Scientist: The target is the bacterial small ribosomal subunit protein bS6: MRYYETMMILKSSLDHEGTEGVITNFKGLIQKLGGKVIDEERWGRRKLAYPIKHQESGIYAILYFTGEGDLVKELDRVMKITDEVTRYRIVKRDDLLKKSLMRGE

The starting antibody Fv, numbered sequentially along each chain, is: VH: EVKLVESGGGLVQPGGSLRLACATSGFTSKIYYISWVRQPPGKALEWLGFILIVGNRSTTEYSASVKGRFTISRDNSQSSLYLQMNTLRAEDSATYYCARSGPASGQAFHYWGQGTLVTVSA VL: DIVMTQSPSSLAVSAGEKVTMNCKSSQSLFDSDYEMNALAWYQQKPGQSPKLLIYWASFQESGVPDRFTGSGSGTDFALTISSVQAEDLAVYYCKQGYSPPTFGGGTKLEIK

A model of the two together, with the target as the first chain:
């Protein structure tokens, strides 16, 4: 089992319902593939100080999840072909696997 | 509303110990860092270490300047984090802040406490 | 450790003027996973704790006035205040986000 982070930049033309739908669909896909969504961050619609691949703005959403096997390959494949996803990155977060060493007082 | 509040600063002799607290509230995130950062009077900021919290698990890292003397911990009941400072020296005199960062922000400190002053003098 | 060098160490300007201050790192801050630079800017007003202005070199923190912009990449970064206001009197710090995080020495901004 590994920890992953995906940062997605969604089309800035999406309204609130469209944005929630896309994110919910990816959360569902992660769960369907045997993963678990642990946390999320929403940075909202942001005007970029400089273009990223010629985009002037986008909607930022970040999911933290666990998974095994080919989950990441399939998530990557689906994100790549999803028109609403302008850009994404899936990053290993092995640093989140470190065990707590909290012993008694 | 995210809040951080430091306490426990004061006057201490060289070689002494002091325990600072960072009271936290308003957190909805399950993955985050709390760093301790100090600032001697009139000088620049210095990062001391962090605790990374992942649900009920945590791990710590320290700067070389304080490793072995300072320990970051949390209370599992938990709205508080602590900085235990041992073997204090005059150069440890500073205002001490706790600050929060997320795991995807490039260690940007989005929230800061008000600071607590530590003075180490004979 | 990555050394952060800020310039100038201080400056004074009139209200309404444009200000640019610089931050240089001893090695590249570019993160290939995020395709962004791990550089943040903080404002510290007299007697106050630091406040985040900019992260990832150019992302403006929520609630920060639009007059504050960050730019640069690699080892060279700048903070620009497009029309300085009296409340901008502060020391400004850059910080790199790699381990260990390190701050610059600060730029003190005064308003004439």
């Amino acid at each position: 089992m590994r920890y992953y982070e995906t940062m997605m930049i969604l089309k800035s033309s999406l309204d609130h319902e469209g944005t929630e739908g896309v994110i919910t669909n990816f959360k569902g896909l992660i769960q369907k593939l045997g993963g678990k969504v642990i946390d999320e961050e929403r940075w909202g619609r942001r005007k970029l100080a400089y273009p990223i691949k010629h985009q002037e703005s986008g909607i930022y959403a970040i999911l933290y999840f666990t998974g095994e096997g080919d989950l990441v390959k399939e998530l990557d494949r689906v994100m790549k072909i999803t028109d609403e996803v302008t850009r994404y990155r899936i990053v290993k977060r092995d640093d989140l696997l470190k065990k707590s060493l909290m012993r008694g007082e | 509303e995210v809040k951080l509040v430091e306490s426990g600063g004061g006057l201490v002799q060289p070689g002494g110990s002091l325990r600072l607290a960072c009271a936290t509230s308003g957190f909805t995130s399950k993955i985050y860092y709390i760093s301790w950062v100090r600032q001697p009077p009139g000088k620049a900021l210095e990062w001391l270490g962090f605790i990374l919290i992942v649900g009920n698990r945590s791990t710590t890292e320290y700067s070389a300047s304080v490793k072995g003397r300072f320990t970051i911990s949390r209370d599992n009941s938990q709205s508080s984090l602590y900085l235990q400072m041992n073997t204090l020296r005059a150069e440890d005199s500073a205002t001490y802040y706790c600050a929060r960062s997320g795991p995807a922000s490039g260690q940007a400190f989005h929230y800061w406490g008000q600071g607590t002053l530590v003075t180490v003098s004979a | 450790d990555i050394v952060m060098t800020q310039s100038p160490s201080s400056l004074a300007v009139s209200a309404g003027e444009k200000v640019t201050m610089n931050c240089k790192s001893s090695q590249s801050l570019f993160d290939s996973d995020y395709e962004m630079n791990a550089l943040a800017w903080y404002q510290q007003k007299p007697g106050q704790s630091p406040k985040l202005l900019i992260y990832w070199a150019s992302f403006q923190e929520s609630g920060v006035p639009d007059r504050f912009t960050g730019s640069g990449s690699g080892t060279d970064f700048a903070l620009t205040i497009s029309s300085v206001q009296a409340e901008d009197l502060a020391v400004y710090y850059c910080k790199q986000g790699y381990s260990p995080p390190t701050f610059g020495g600060g730029t003190k901004l005064e308003i004439k």

Colleague: All structures and binding effects here are model predictions, not experimental findings.

Scientist: What happens with heavy-chain Lys30 to Ile, Ser58 to Asp and Ala104 to Phe, plus light-chain Tyr34 to Ala?

Colleague: Predicted binding is far weaker, with no reliable pose. Alanine lacks the CDR-L1 tyrosine's hydroxyl and ring, which engage target Glu5 and Met7, but any replacement could be responsible.

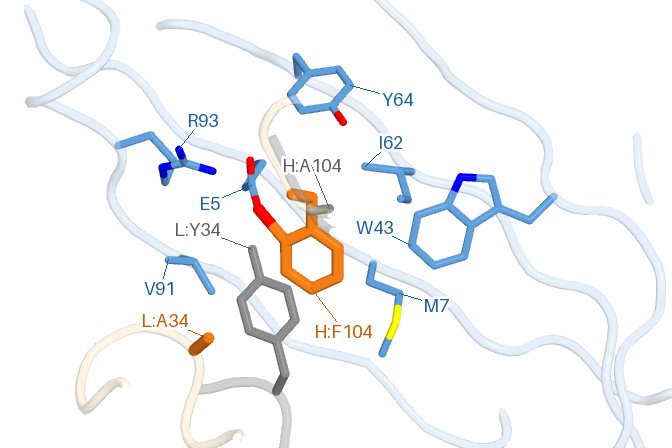
Heavy-chain Ala104 to Phe and light-chain Tyr34 to Ala (old side chains gray, new orange) near target Glu5, Met7 and Trp43 (blue). The close-ups each come from a single predicted structure, whose polar contacts are dashed; the discussion ignores those that don't recur across predictions.

Scientist: And heavy-chain Arg57 to Ile with Ala108 to Trp?

Colleague: This scores above the start and becomes the running best. In CDR-H2, isoleucine gives up arginine's hydrogen bonds and only grazes target Lys98, while Trp108 in CDR-H3 makes no lasting contact. The pose shifts, adding light-chain contacts with target Trp43, Tyr50 and Tyr60, which may explain the gain.

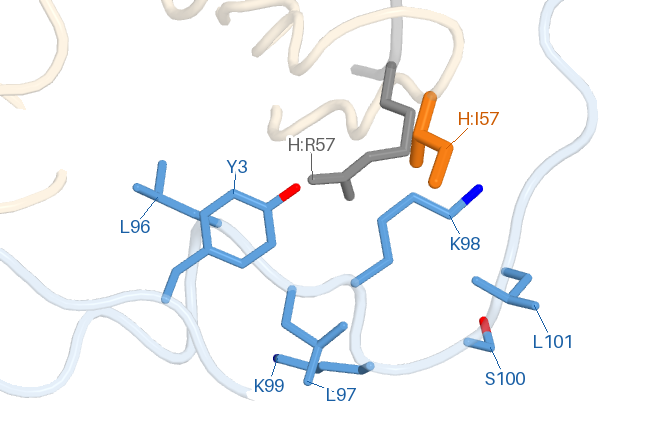
Heavy-chain Arg57 to Ile near target Tyr3, Leu96 and Lys98.

Scientist: Next, heavy-chain Ser29 to Ala and light-chain Phe59 to Leu?

Colleague: The design scores far below the running best. Position 29 hardly touches the target either way. In CDR-L2, phenylalanine lies against target Trp43, Arg46 and Tyr60; the smaller leucine loses Arg46, and the pose moves.

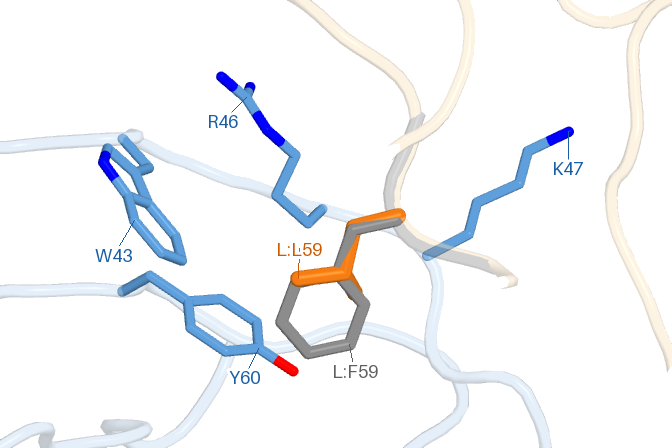
Light-chain Phe59 to Leu near target Trp43, Arg46 and Tyr60, with the old binder overlaid on the new pose.

Scientist: What about heavy-chain Val54 to Ala, Asn56 to Leu and Ser58 to Asn, with light-chain Phe59 to Ile?

Colleague: Predicted binding is much weaker. Ile59 keeps phenylalanine's partners, and positions 56 and 58 make no stable contact. Shortening CDR-H2 Val54 removes packing on target Tyr3 and Leu96, a plausible cost, though the pose also shifts.

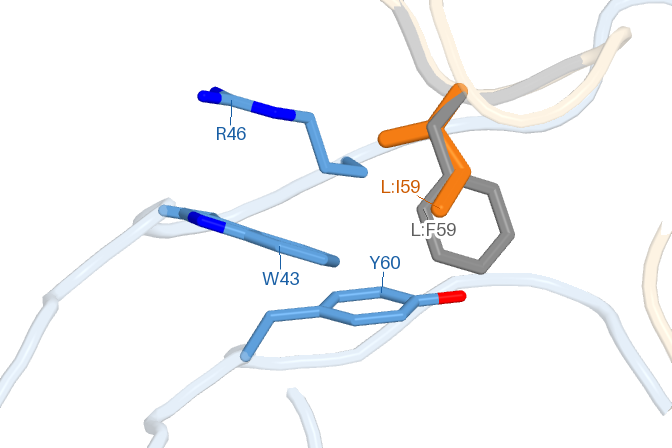
Light-chain Phe59 to Ile near target Trp43, Arg46 and Tyr60, with the old binder overlaid on the new pose.

Scientist: Heavy-chain Ser105 to Ala alone?

Colleague: It scores about level, so the running best stands. Either CDR-H3 residue merely brushes target Arg93, suggesting the hydroxyl contributes little.

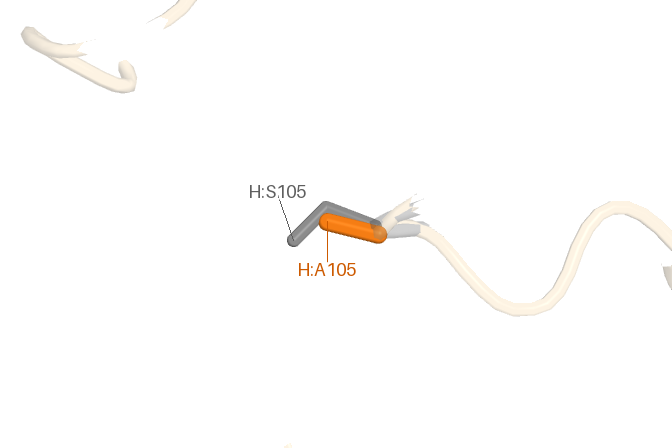
Heavy-chain Ser105 to Ala, with no target residue close enough to draw.

Scientist: How about heavy-chain Tyr33 to Trp and light-chain Glu35 to Tyr?

Colleague: That falls far below the running best. In CDR-H1, Trp33 trades a hydrogen bond with target Asp95 for packing on Leu97. In CDR-L1, neutral Tyr35 rests against target Tyr50, Ile52 and Arg87 but forfeits salt bridges to Arg87 and Arg89. Packing apparently fails to compensate in the shifted pose.

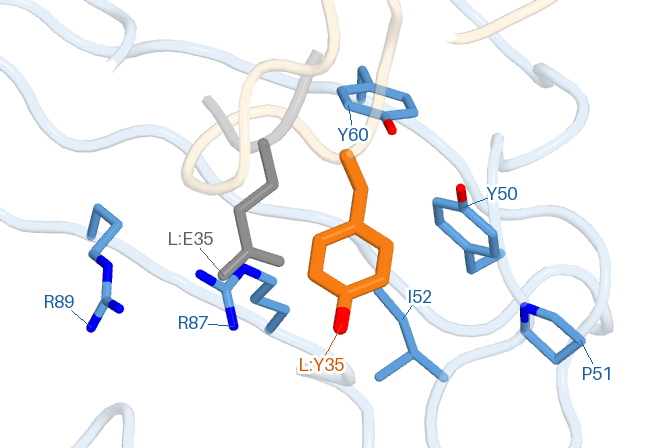
Light-chain Glu35 to Tyr near target Tyr50, Arg87 and Arg89.

Scientist: And heavy-chain Gly55 to Glu?

Colleague: Predicted binding is stronger, making this the running best. Glycine offers no steady contact from CDR-H2, whereas glutamate forms a salt bridge with target Lys36, hydrogen-bonds to Tyr3 and lies against Ile38. Its length and charge seem well matched to that patch.

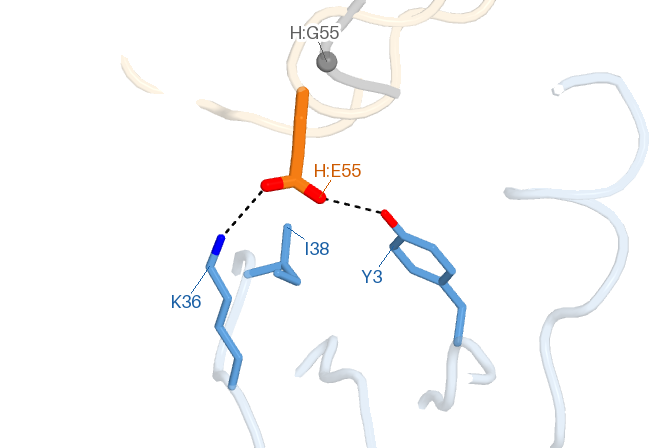
Heavy-chain Gly55 to Glu near target Tyr3, Lys36 and Ile38.

Scientist: What of heavy-chain Ile31 to His and Thr59 to Asn, with light-chain Glu35 to Asp and Phe59 to Glu?

Colleague: The design scores far below the running best and has no dependable pose. Polar residues displace CDR-H1 Ile31, which contacts target Ile38, Tyr64 and Leu96, and light-chain Phe59. Losing those hydrophobic surfaces may matter, but the effects cannot be separated.

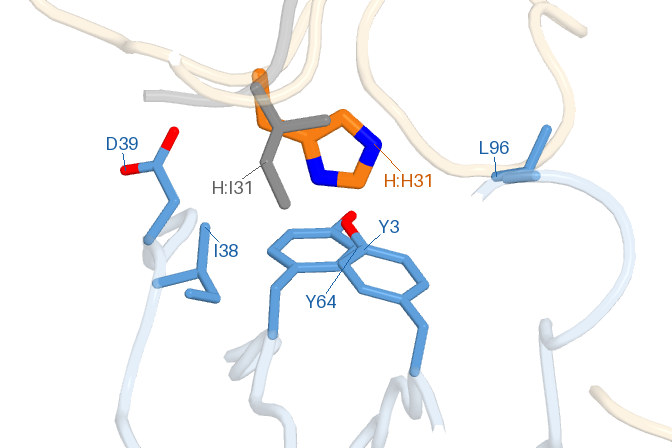
Heavy-chain Ile31 to His near target Ile38, Tyr64 and Leu96.

Scientist: Now heavy-chain Ser105 to Ala and His110 to Ser, with light-chain Asp31 to Tyr and Pro101 to Val?

Colleague: This scores above the running best and takes its place. The CDR-H3 and CDR-L3 replacements make no steady contact, and Tyr31 in CDR-L1 just skims target Val91. Light-chain Tyr34 gains packing on target Arg89 while some heavy-chain packing disappears, so the contacts leave the gain largely unexplained.

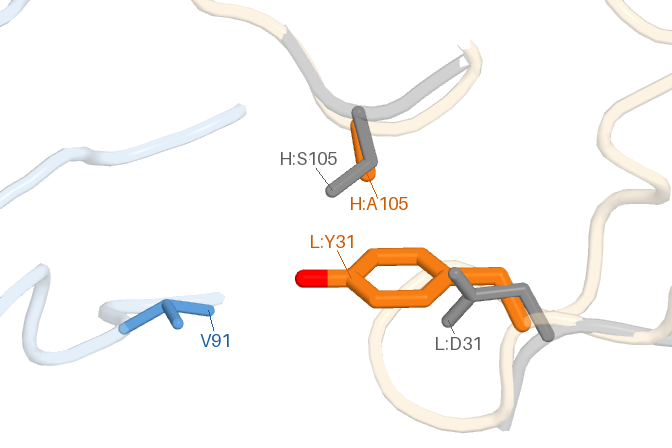
Heavy-chain Ser105 to Ala and light-chain Asp31 to Tyr, with target Val91.

Scientist: Light-chain Tyr55 to Asp and Gln60 to Trp?

Colleague: Predicted binding is far weaker. Framework Tyr55 leans on target Trp43 and hydrogen-bonds to Arg46; aspartate makes a salt bridge with Arg46 but abandons Trp43. In CDR-L2, Trp60 loses the backbone hydrogen bond to target Arg46. Both losses could outweigh the new charge pair.

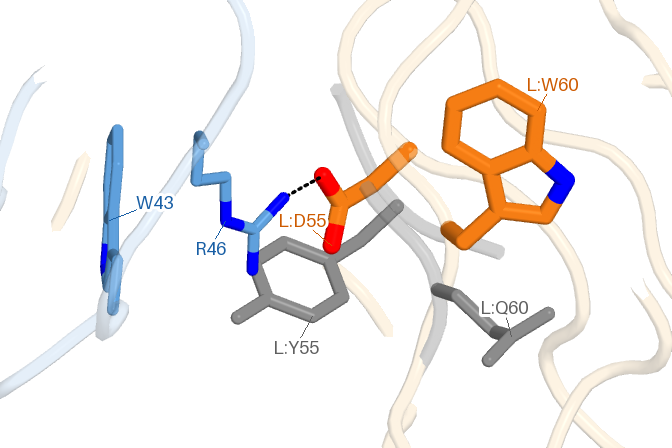
Light-chain Tyr55 to Asp and Gln60 to Trp near target Trp43 and Arg46.

Scientist: What follows from heavy-chain Glu55 to Tyr and light-chain Met36 to Phe?

Colleague: It lands far below the running best. Tyrosine retains target Ile38 but loses the bonds to Lys36 and Tyr3, consistent with a preference for glutamate. However, CDR-L1 position 36 also loses its contact with target Trp43.

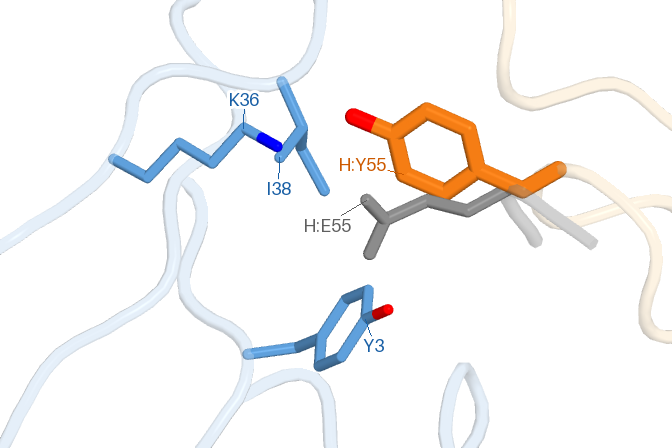
Heavy-chain Glu55 to Tyr near target Tyr3, Lys36 and Ile38.

Scientist: Heavy-chain Ala104 to Glu with light-chain Phe59 to Tyr?

Colleague: Much weaker binding is predicted. Tyr59 keeps its packing and adds a hydrogen bond to target Tyr60. In CDR-H3, Glu104 gains contacts with target Trp43 and Ile62, but loses the backbone bond to Tyr64 and approaches Glu41, where like charges probably repel.

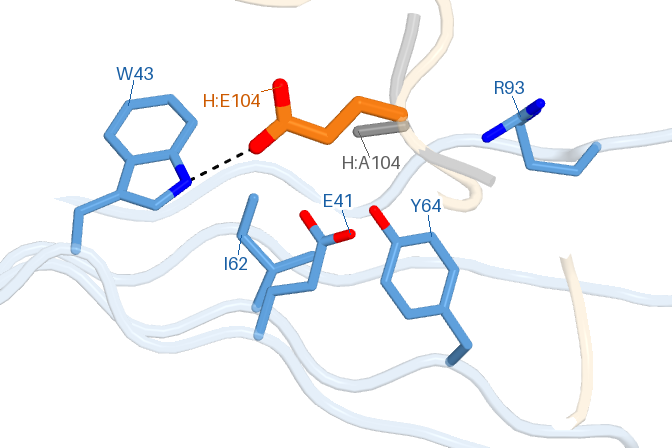
Heavy-chain Ala104 to Glu near target Glu41, Trp43 and Tyr64.

Scientist: And heavy-chain Ser29 to Arg and Lys30 to Asn, with light-chain Tyr34 to Trp and Phe59 to Asp?

Colleague: This scores far below the running best. In CDR-H1, Arg29 gains salt bridges to target Asp39 and Glu41, and Asn30 keeps the backbone bond to Asp39. Trp34 still holds target Glu5 but loses Arg89 and Val91, while Asp59 exchanges its packing for a salt bridge to Arg46. The new charge pairs seemingly cannot offset these losses.

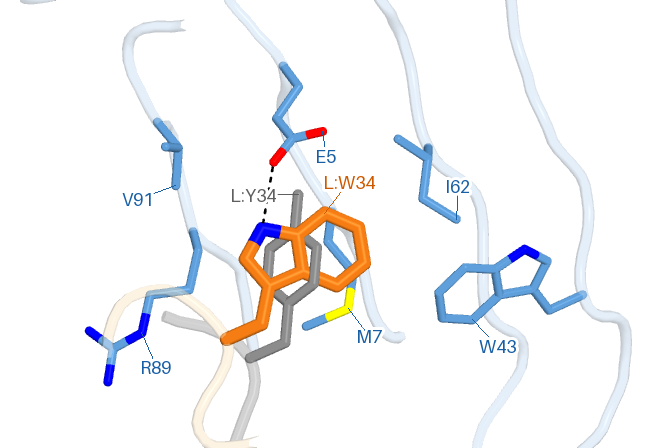
Light-chain Tyr34 to Trp near target Glu5, Arg89 and Val91.

Scientist: How does heavy-chain Gly102 to Asp fare with light-chain Glu35 to Ser?

Colleague: Predicted binding becomes far weaker. Where glycine scarcely touches target Glu41, Asp102 brings a like charge from CDR-H3. Ser35 reduces the salt bridge with target Arg87 to a hydrogen bond and loses Tyr50. Either could hurt.

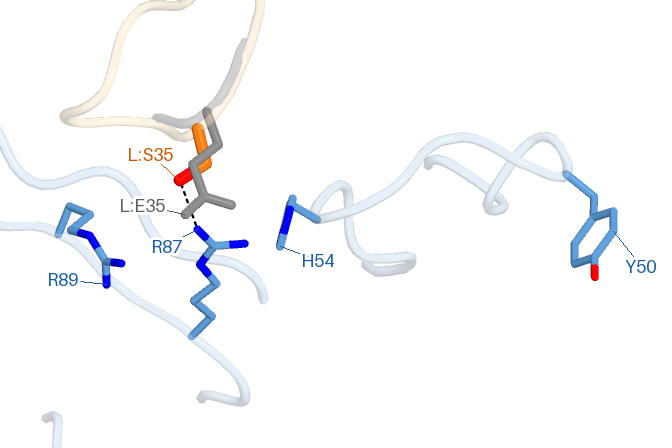
Light-chain Glu35 to Ser near target Tyr50 and Arg87.

Scientist: Light-chain Tyr55 to Met and Gln60 to Ile?

Colleague: The pair scores below the running best. Ile60 preserves its backbone bond, and Met55 still touches target Trp43 but lacks tyrosine's hydrogen bond to Arg46. Keeping more contacts may explain why the drop is milder than with aspartate and tryptophan.

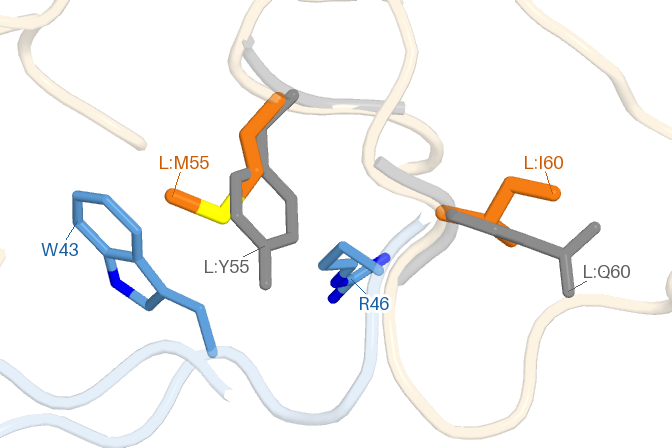
Light-chain Tyr55 to Met and Gln60 to Ile near target Trp43 and Arg46.

Scientist: Which design is best overall?

Colleague: It carries heavy-chain Gly55 to Glu, Arg57 to Ile, Ser105 to Ala, Ala108 to Trp and His110 to Ser, plus light-chain Asp31 to Tyr and Pro101 to Val. Its predicted binding is far stronger than the start's, with a confident interface in which heavy-chain Trp108 now meets target Trp43.

Its sequence is: VH: EVKLVESGGGLVQPGGSLRLACATSGFTSKIYYISWVRQPPGKALEWLGFILIVENISTTEYSASVKGRFTISRDNSQSSLYLQMNTLRAEDSATYYCARSGPAAGQWFSYWGQGTLVTVSA VL: DIVMTQSPSSLAVSAGEKVTMNCKSSQSLFYSDYEMNALAWYQQKPGQSPKLLIYWASFQESGVPDRFTGSGSGTDFALTISSVQAEDLAVYYCKQGYSPVTFGGGTKLEIK

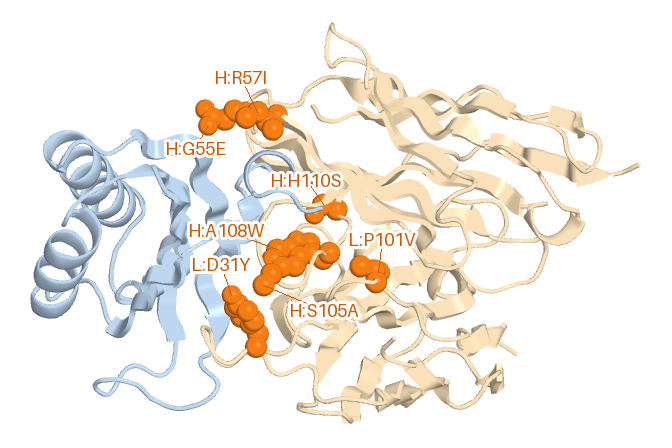
The final complex, with the target pale blue, the binder pale orange and changed side chains as orange spheres.

Scientist: What does this target want from a binder?

Colleague: On the heavy chain, the predictions most directly favor Glu55 beside target Lys36 and Tyr3. Mostly from combined replacements, they also favor hydrophobic Ile31 and Val54 against target Tyr3 and Leu96, and small, uncharged residues at 102 and 104.

On the light chain, they favor Tyr34 over target Glu5 and Met7, a long acidic side chain at 35 for target Arg87, and aromatic Tyr55 and Phe59 against target Trp43 and Arg46. They argue against placing acids near target Glu41, or trading that aromatic packing for salt bridges.